Mutating a nanobody against a Bacteroidaceae DUF4907 domain-containing protein

Target sequence: MKQTHQASTGILLLMSLCLCFCTGRKMQDRQQLFTCSPFPTAQGYGYVILQGSDTLIYQPFIPAIGGRRTFPTETQAKNTGQLVVQKLSEGKSPTLTREEVQNCLNKNSH

Starting nanobody (VHH), numbered sequentially along the chain: QVQLQESGGGSVQAGGSLKLSCAASGRTISKDTIGWFRQAPGQDREFVATISSRGTTLYADSVKGRFTISRDNAKNTGYLQMNSLKPEDTAVYYCAAWRGPFAVDVSNFDYWGQGTQVTVSS

The two are predicted to dock like this:
């Protein structure tokens, strides 16, 4: 009973095509959609980082610089949170250094 | 009043392991986000790991794969398992908590422990 060679070849081709197609879809579906949403506070602005619809990081204050000071502008909050999104999308820790935060605050502060 | 007390610090050689505990009193922390932070001399306090009330975790890049944050809500206690320790891990480790969404920055946390020294020698 050696008829299985052709059937095995056909099954292997179908399974190989299915695996490639499914793997490609899963990898694309597994790309995390990180987004930044700035929000107003009583004294200024903060940001949230979302993964899909879930809040991953809640940041009402300027990170890294100490104290509980809010961002003076929505643009500064969004620019800073977008750096966090970039880090997460690269598979890095979402934390920021003091220097990184200061750079975000100084850009487009006017 | 709410108190967080770290324990489990000490001295180990590189490659060793320690498990830190953060016992909370004066408040049930089951709805809190728990964080671990560390501070080496002359440096800012830096994020190590956080765990949400729902068990979601995040780690600093420098500790991923080596450290594991966990919690036992029945014991009102958070934990940090530290494996494959390096001299660069030498710092005072602080436990922190706050009743709010998941967070990674020191500014989010309302309650802090006094810290426990971890020293890793080569």
């Amino acid at each position: 009973m050696k008829q299985t060679h052709q059937a095995s070849t056909g099954i292997l081709l179908l399974m190989s095509l299915c695996l490639c197609f499914c793997t490609g879809r899963k990898m694309q579906d597994r790309q995390q959609l990180f987004t930044c949403s700035p929000f107003p506070t009583a004294q200024g602005y903060g940001y949230v980082i979302l993964q899909g619809s879930d809040t991953l990081i809640y940041q009402p204050f300027i990170p890294a610089i100490g104290g509980r000071r809010t961002f003076p502008t929505e643009t500064q909050a969004k620019n800073t949170g977008q750096l966090v999104v970039q880090k997460l999308s690269e598979g890095k820790s979402p934390t920021l250094t003091r220097e990184e935060v200061q750079n975000c605050l100084n850009k487009n502060s006017h | 009043q709410v108190q967080l007390q770290e324990s489990g610090g000490g001295s180990v050689q590189a490659g060793g392991s320690l498990k830190l505990s953060c016992a909370a009193s004066g408040r049930t922390i089951s709805k809190d986000t728990i964080g671990w932070f560390r501070q080496a001399p002359g440096q800012d306090r830096e994020f190590v790991a956080t765990i949400s009330s729902r068990g979601t975790t995040l780690y600093a890049d420098s500790v991923k794969g080596r450290f594991t944050i966990s919690r036992d809500n029945a014991k009102n206690t958070g934990y940090l398992q530290m494996n494959s320790l390096k001299p660069e891990d030498t710092a005072v480790y602080y436990c922190a908590a706050w009743r709010g969404p998941f967070a990674v920055d020191v500014s989010n946390f309302d309650y802090w422990g006094q810290g426990t020294q971890v020293t890793v020698s080569s």

All structures and binding effects described here come from computation, not from measurement.

1. Binder Leu58, in CDR2, rests against target Pro94. Relative to the starting design, would L58N be expected to raise or lower binding? Result: Lower it, most likely. The variant cannot be placed reliably on the target, so its contacts are unknown. A polar amide is probably a poor substitute for leucine beside the nonpolar proline ring.

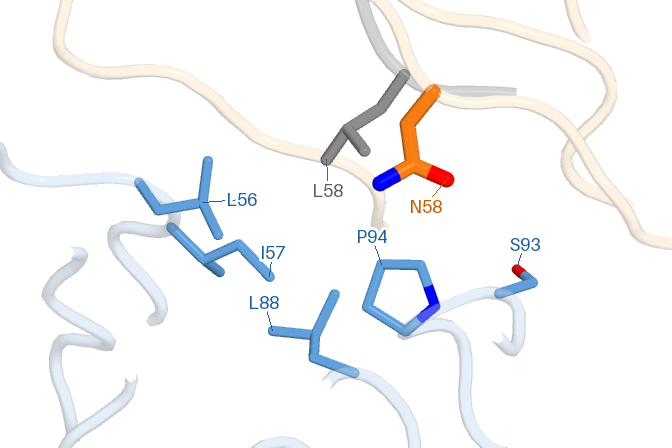
L58N near target Leu56, Ile57 and Pro94, with the old side chain gray, the new one orange and target residues blue. In every panel, a dashed line is a polar contact in that particular model; the text follows the consensus of the predictions, so the two can differ.

2. In the binder's CDR3, Asp105 touches target Pro63 and hydrogen-bonds to the Ala64 backbone, while Asn108 hydrogen-bonds to the backbone of target Tyr58. Does D105E/N108G reduce predicted binding? Result: Yes, it reduces it. No dependable pose emerges. Lengthening the acid or removing the amide could each cost a hydrogen bond, but this pair cannot separate the two.

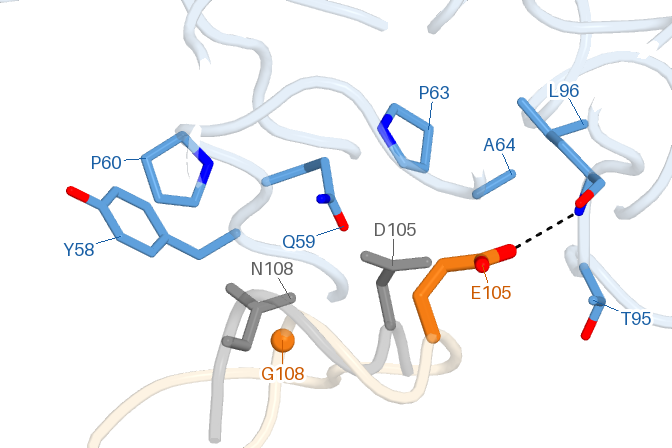
D105E/N108G near target Tyr58, Gln59, Pro63 and Ala64.

3. Binder Asp105 meets target Pro63 and Ala64, and binder Asp110 forms a salt bridge with target Arg68. What is the impact of D105V/D110W? Result: Predicted binding strength falls sharply. The binding mode becomes uncertain. Neither new side chain is acidic, so the hydrogen bond and salt bridge are plausibly both forfeited.

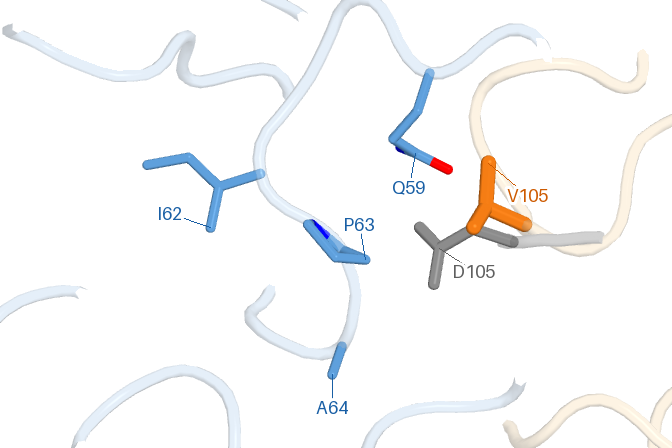
The D105V mutation near target Gln59, Ile62, Pro63 and Ala64.

4. The backbone of binder Phe109 hydrogen-bonds to target Arg68. Is F109I a predicted gain, loss or neutral change for binding? Result: Loss. The model settles on no clear arrangement. A backbone contact alone does not explain this, though the aromatic ring may help hold CDR3 in shape.

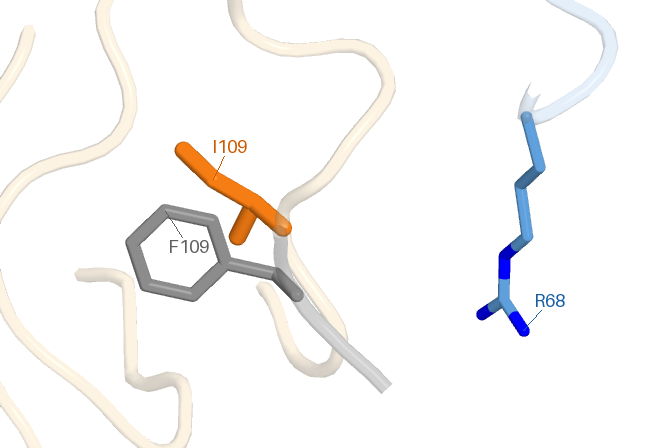
F109I near target Arg68.

5. Binder Trp98, in CDR3, lies against target Tyr58. Would W98F be expected to raise or lower binding? Result: Neither; binding would likely stay about the same. Phe98 makes no consistent contact with the target, which suggests that the tryptophan contact adds little. The starting design stays the best so far.

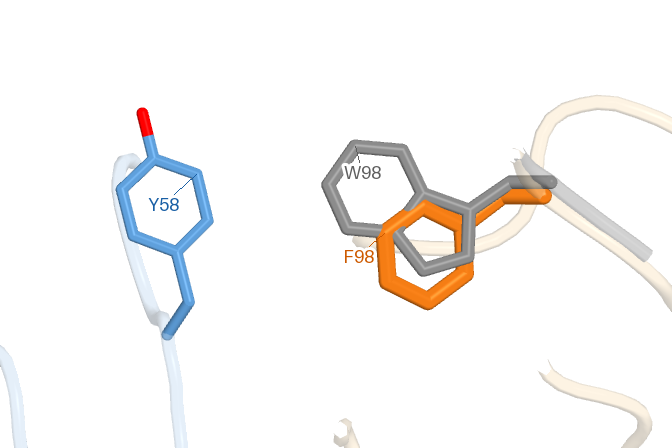
W98F near target Tyr58.

6. Binder Asp105 bonds to the backbone of target Ala64, and binder Asp110 pairs with target Arg68. Does D105E/D110P reduce predicted binding? Result: Yes, it does. The pose is too uncertain to read. Proline cannot form a salt bridge and constrains the backbone, but the longer acid at 105 could also be responsible.

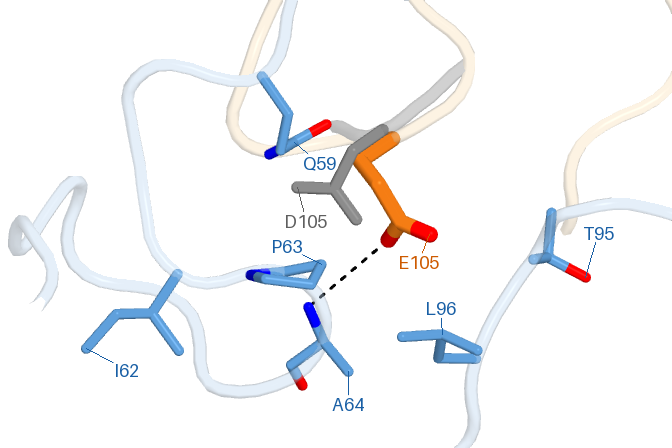
The D105E mutation near target Gln59, Ile62, Pro63 and Ala64.

7. Binder Leu58 touches target Pro94. Binder Phe102, in CDR3, leans on target Leu56 and pairs backbone to backbone with target Tyr58. How does L58I/F102Y affect binding strength? Result: It is predicted to be essentially unaffected. Ile58 keeps target Pro94 and also reaches Leu56 and Ile57, while Tyr102 repeats the phenylalanine's contacts. Both mutations are conservative, which may explain the tolerance. Neither is carried forward.

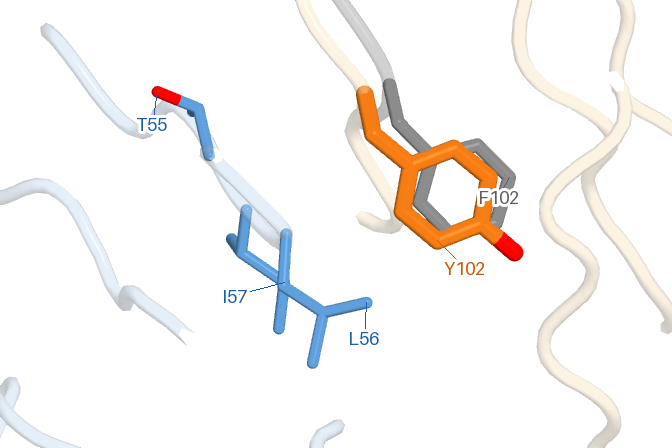
The F102Y mutation near target Thr55, Leu56 and Ile57.

8. Binder Tyr59, in CDR2, only grazes target Ser93. Is Y59Q a predicted gain, loss or neutral change? Result: Neutral, so it is not kept. Gln59 of the binder is just as marginal a contact, and this side chain seems to contribute little to the interface.

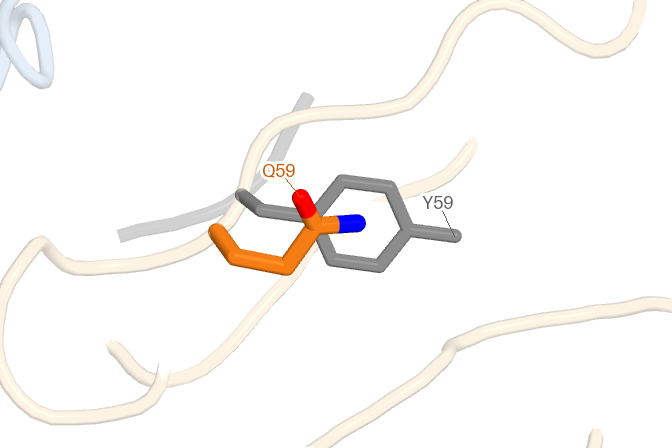
Y59Q, with no target residue close enough to draw.

9. Binder Asn108 hydrogen-bonds to the backbone of target Tyr58. Would N108Y be expected to raise or lower binding? Result: Lower it, most likely. The variant has no well-defined placement. The large ring may not fit where the small amide sits.

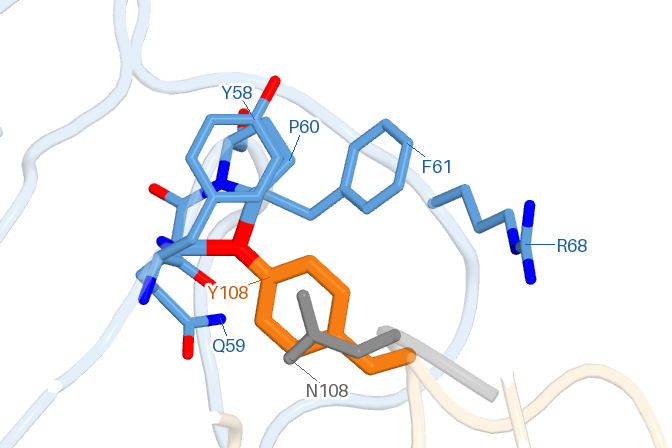
N108Y near target Tyr58, Gln59, Pro60, Phe61 and Arg68.

10. Binder Asp105 sits against target Pro63 and bonds to the Ala64 backbone. Does D105E alone reduce predicted binding? Result: Yes, it reduces it. No trustworthy pose is found. Glutamate keeps the charge but is one carbon longer, so exact reach appears to matter. This mutation could by itself account for the predicted losses in variants 2 and 6.

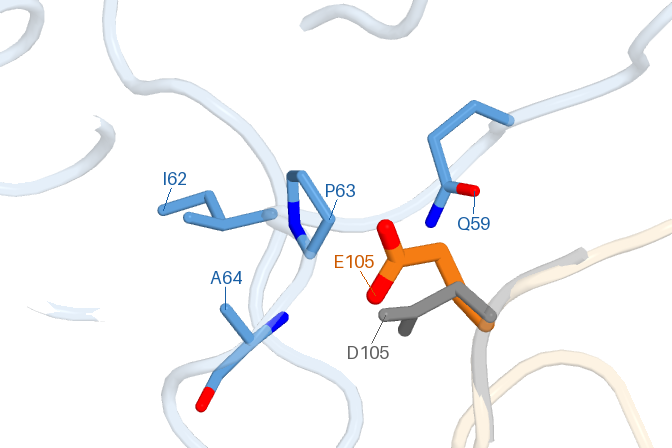
D105E laid onto the earlier design's pose, near target Gln59, Ile62, Pro63 and Ala64.

11. Binder Trp98 contacts target Tyr58, and binder Phe102 contacts target Leu56 and the Tyr58 backbone. What is the impact of W98L/F102R? Result: Predicted binding strength increases, and this becomes the best design so far. Leu98 has no lasting target contact. Arg102 keeps the phenylalanine's contacts and adds a hydrogen bond to the backbone of target Leu56. Binder Asn108 takes over the bond to target Gln59 from binder Ser107, which also leaves target Phe61, and binder Phe109 loses its bond to target Arg68. The added backbone bond may help, but neither mutation can be credited separately.

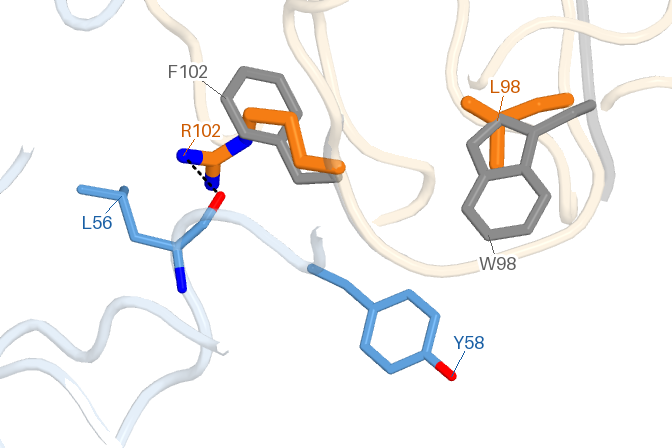
W98L/F102R near target Leu56 and Tyr58.

12. Binder Arg102 touches target Leu56 and bonds to the backbones of Leu56 and Tyr58. Against the best design so far, is R102L a predicted gain, loss or neutral change? Result: A large gain, and it is carried forward. Leu102 lies against target Leu56 and pairs its own backbone with those of Leu56 and Tyr58. Binder Pro101 picks up target Thr55, while binder Leu58 and Val104 lose touch with target Leu56 and Ile57, respectively. A compact, uncharged side chain probably suits the neighboring leucine and lets the loop settle along the target's strand.

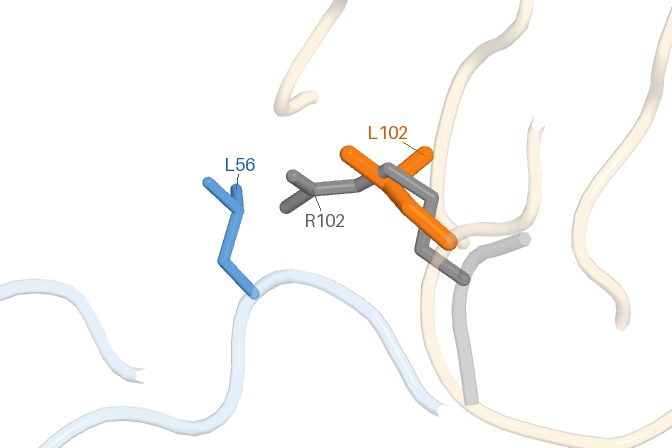
R102L near target Leu56.

13. Binder Asp105 still contacts target Pro63 and the Ala64 backbone. Would D105I be expected to raise or lower binding? Result: Most likely lower it, by a wide margin. The complex can no longer be modelled with confidence. Isoleucine's side chain cannot accept a hydrogen bond, so together with the glutamate result this points to a need for a short polar group.

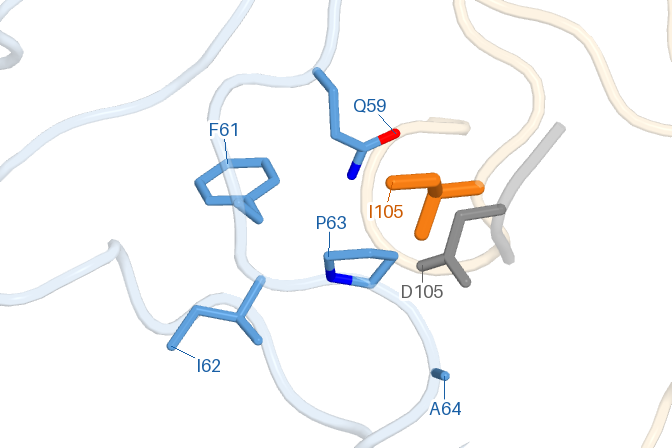
D105I laid onto the earlier design's pose, near target Gln59, Phe61, Pro63 and Ala64.

14. Binder Asn108 now hydrogen-bonds to target Gln59. Does N108V reduce predicted binding? Result: No, it increases it, giving a new best design so far. Val108 nestles against target Tyr58, Gln59 and Pro60, and binder Ser107 regains its bond to target Gln59 and its contact with Phe61. Valine seems to fill a small nonpolar space, probably too tight for tyrosine, while freeing the glutamine for the serine.

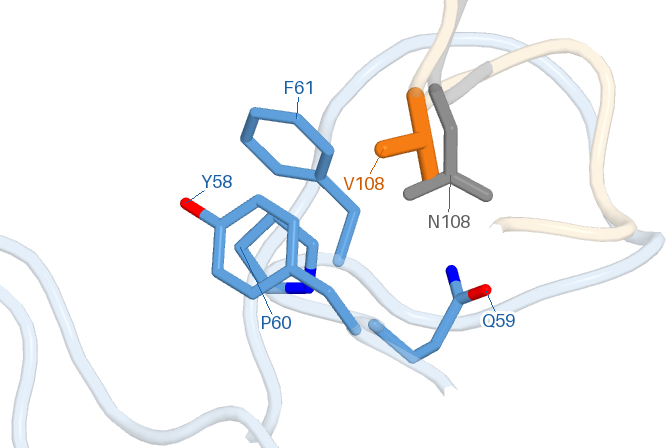
N108V near target Tyr58, Gln59, Pro60 and Phe61.

15. In the best design so far, the backbone of binder Phe109 again bonds to target Arg68. How does F109Y affect binding strength? Result: It is predicted to stay about the same, and Phe109 is retained. Tyr109 makes the same backbone bond. Since isoleucine fared worse earlier, the aromatic ring may be what counts.

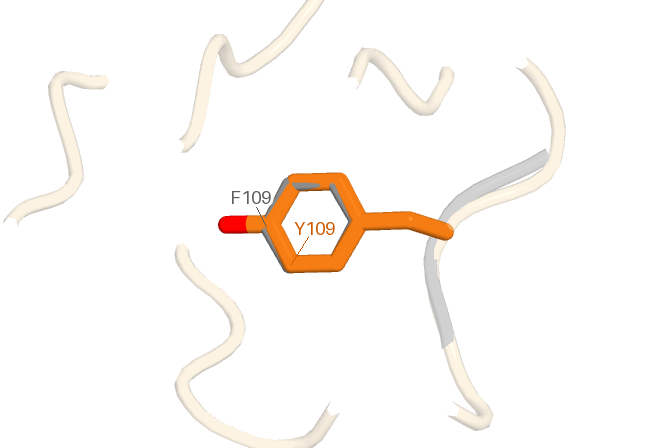
F109Y, with no target residue close enough to draw.

16. Binder Ser107 hydrogen-bonds to target Gln59, touches Phe61 and bonds through its backbone to Arg68. Binder Val108 contacts target Tyr58, Gln59 and Pro60. Is S107L/V108A a predicted gain, loss or neutral change? Result: A large loss. Leu107 touches target Phe61 and Arg68 without the serine's hydrogen bonds, and Ala108 makes no stable contact. Binder Asp105 switches from target Ala64 to Gln59, and binder Phe109 and Asp110 both release target Arg68. A new salt bridge between binder Arg54 and target Asp54 evidently does not compensate. Extra bulk at 107, lost bulk at 108, or both may displace the loop.

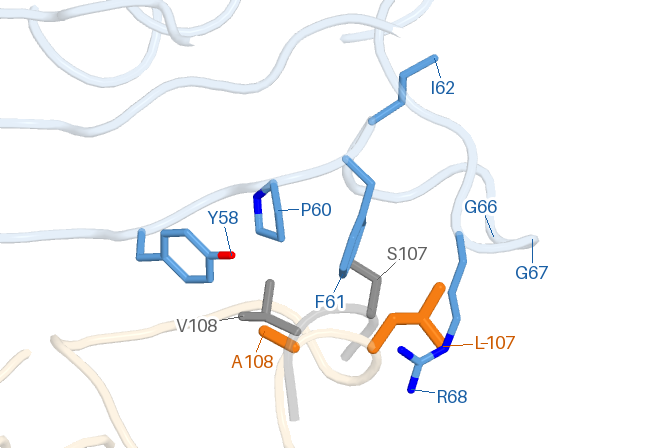
S107L/V108A near target Tyr58, Pro60, Phe61 and Arg68.

17. Binder Val104, in CDR3, sits against target Pro94 and Thr95. Would V104F be expected to raise or lower binding? Result: Most likely lower it, and steeply. Phe104 keeps both contacts and also reaches target Ile57 and Val84, so the contacts do not explain the drop. The ring may crowd a space sized for valine.

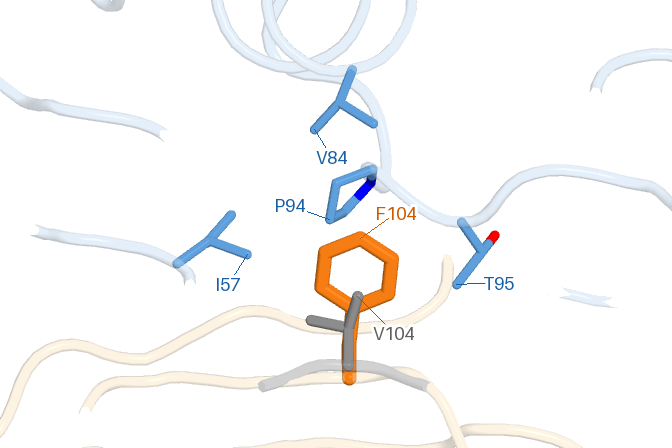
V104F near target Ile57, Val84, Pro94 and Thr95.

18. Binder Leu102 rests on target Leu56 and pairs with the Tyr58 backbone. Does L102Y reduce predicted binding? Result: Yes, greatly. Tyr102 makes the same contacts, so these offer no explanation. Tyrosine was tolerated in place of phenylalanine in variant 7, which suggests that both rings fit this site less well than leucine.

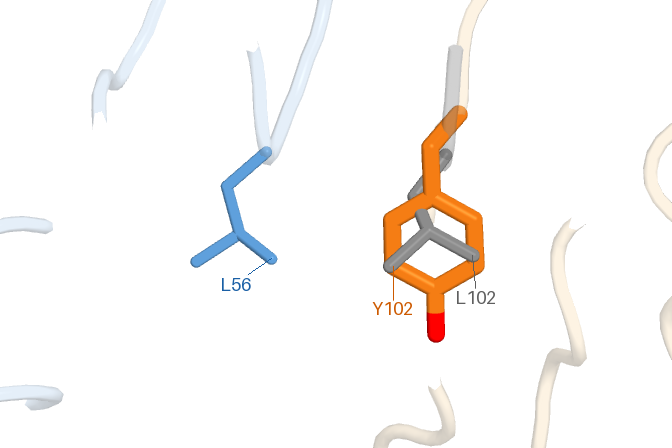
L102Y near target Leu56.

The best design overall is variant 14, which carries W98L/F102L/N108V relative to the start. It is predicted to bind far better than the starting nanobody, and its interface is modelled with confidence.

Final sequence: QVQLQESGGGSVQAGGSLKLSCAASGRTISKDTIGWFRQAPGQDREFVATISSRGTTLYADSVKGRFTISRDNAKNTGYLQMNSLKPEDTAVYYCAALRGPLAVDVSVFDYWGQGTQVTVSS

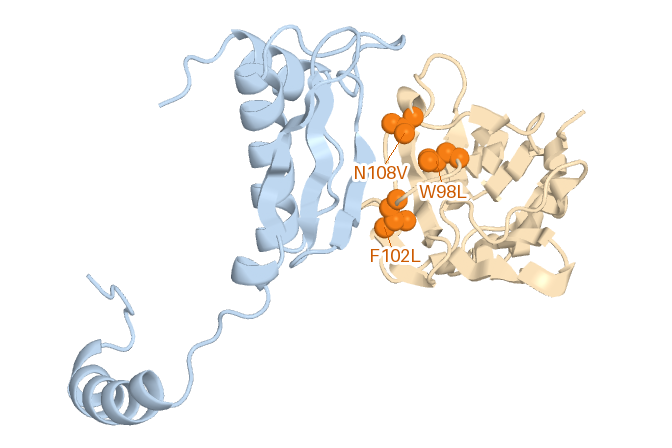
The whole final complex, with the target pale blue, the binder pale orange and side chains that differ from the start as orange spheres.

The predictions favor a binder whose CDR3 lies along the target's strand from Thr55 to Gln59 and continues onto the following loop. Compact nonpolar side chains suit this surface: leucine at binder 102 against target Leu56, valine at 108 against target Tyr58 to Pro60, and valine at 104 against target Pro94 and Thr95. Binder 58 also appears to need a nonpolar residue, and 109 an aromatic one.

Among polar contacts, the predictions favor keeping binder Asp105 for the backbone of target Ala64, binder Ser107 for target Gln59, and binder Asp110 for target Arg68, though the last two were only changed alongside other mutations. Binder Pro101 and the framework residues Phe47, Asp61 and Lys64 also meet the target but were never varied, while binder 59 and 98 seem tolerant. The changes to avoid are aromatic rings at binder 102, 104 or 108, asparagine at 58, isoleucine at 109, and a longer or nonpolar replacement for Asp105.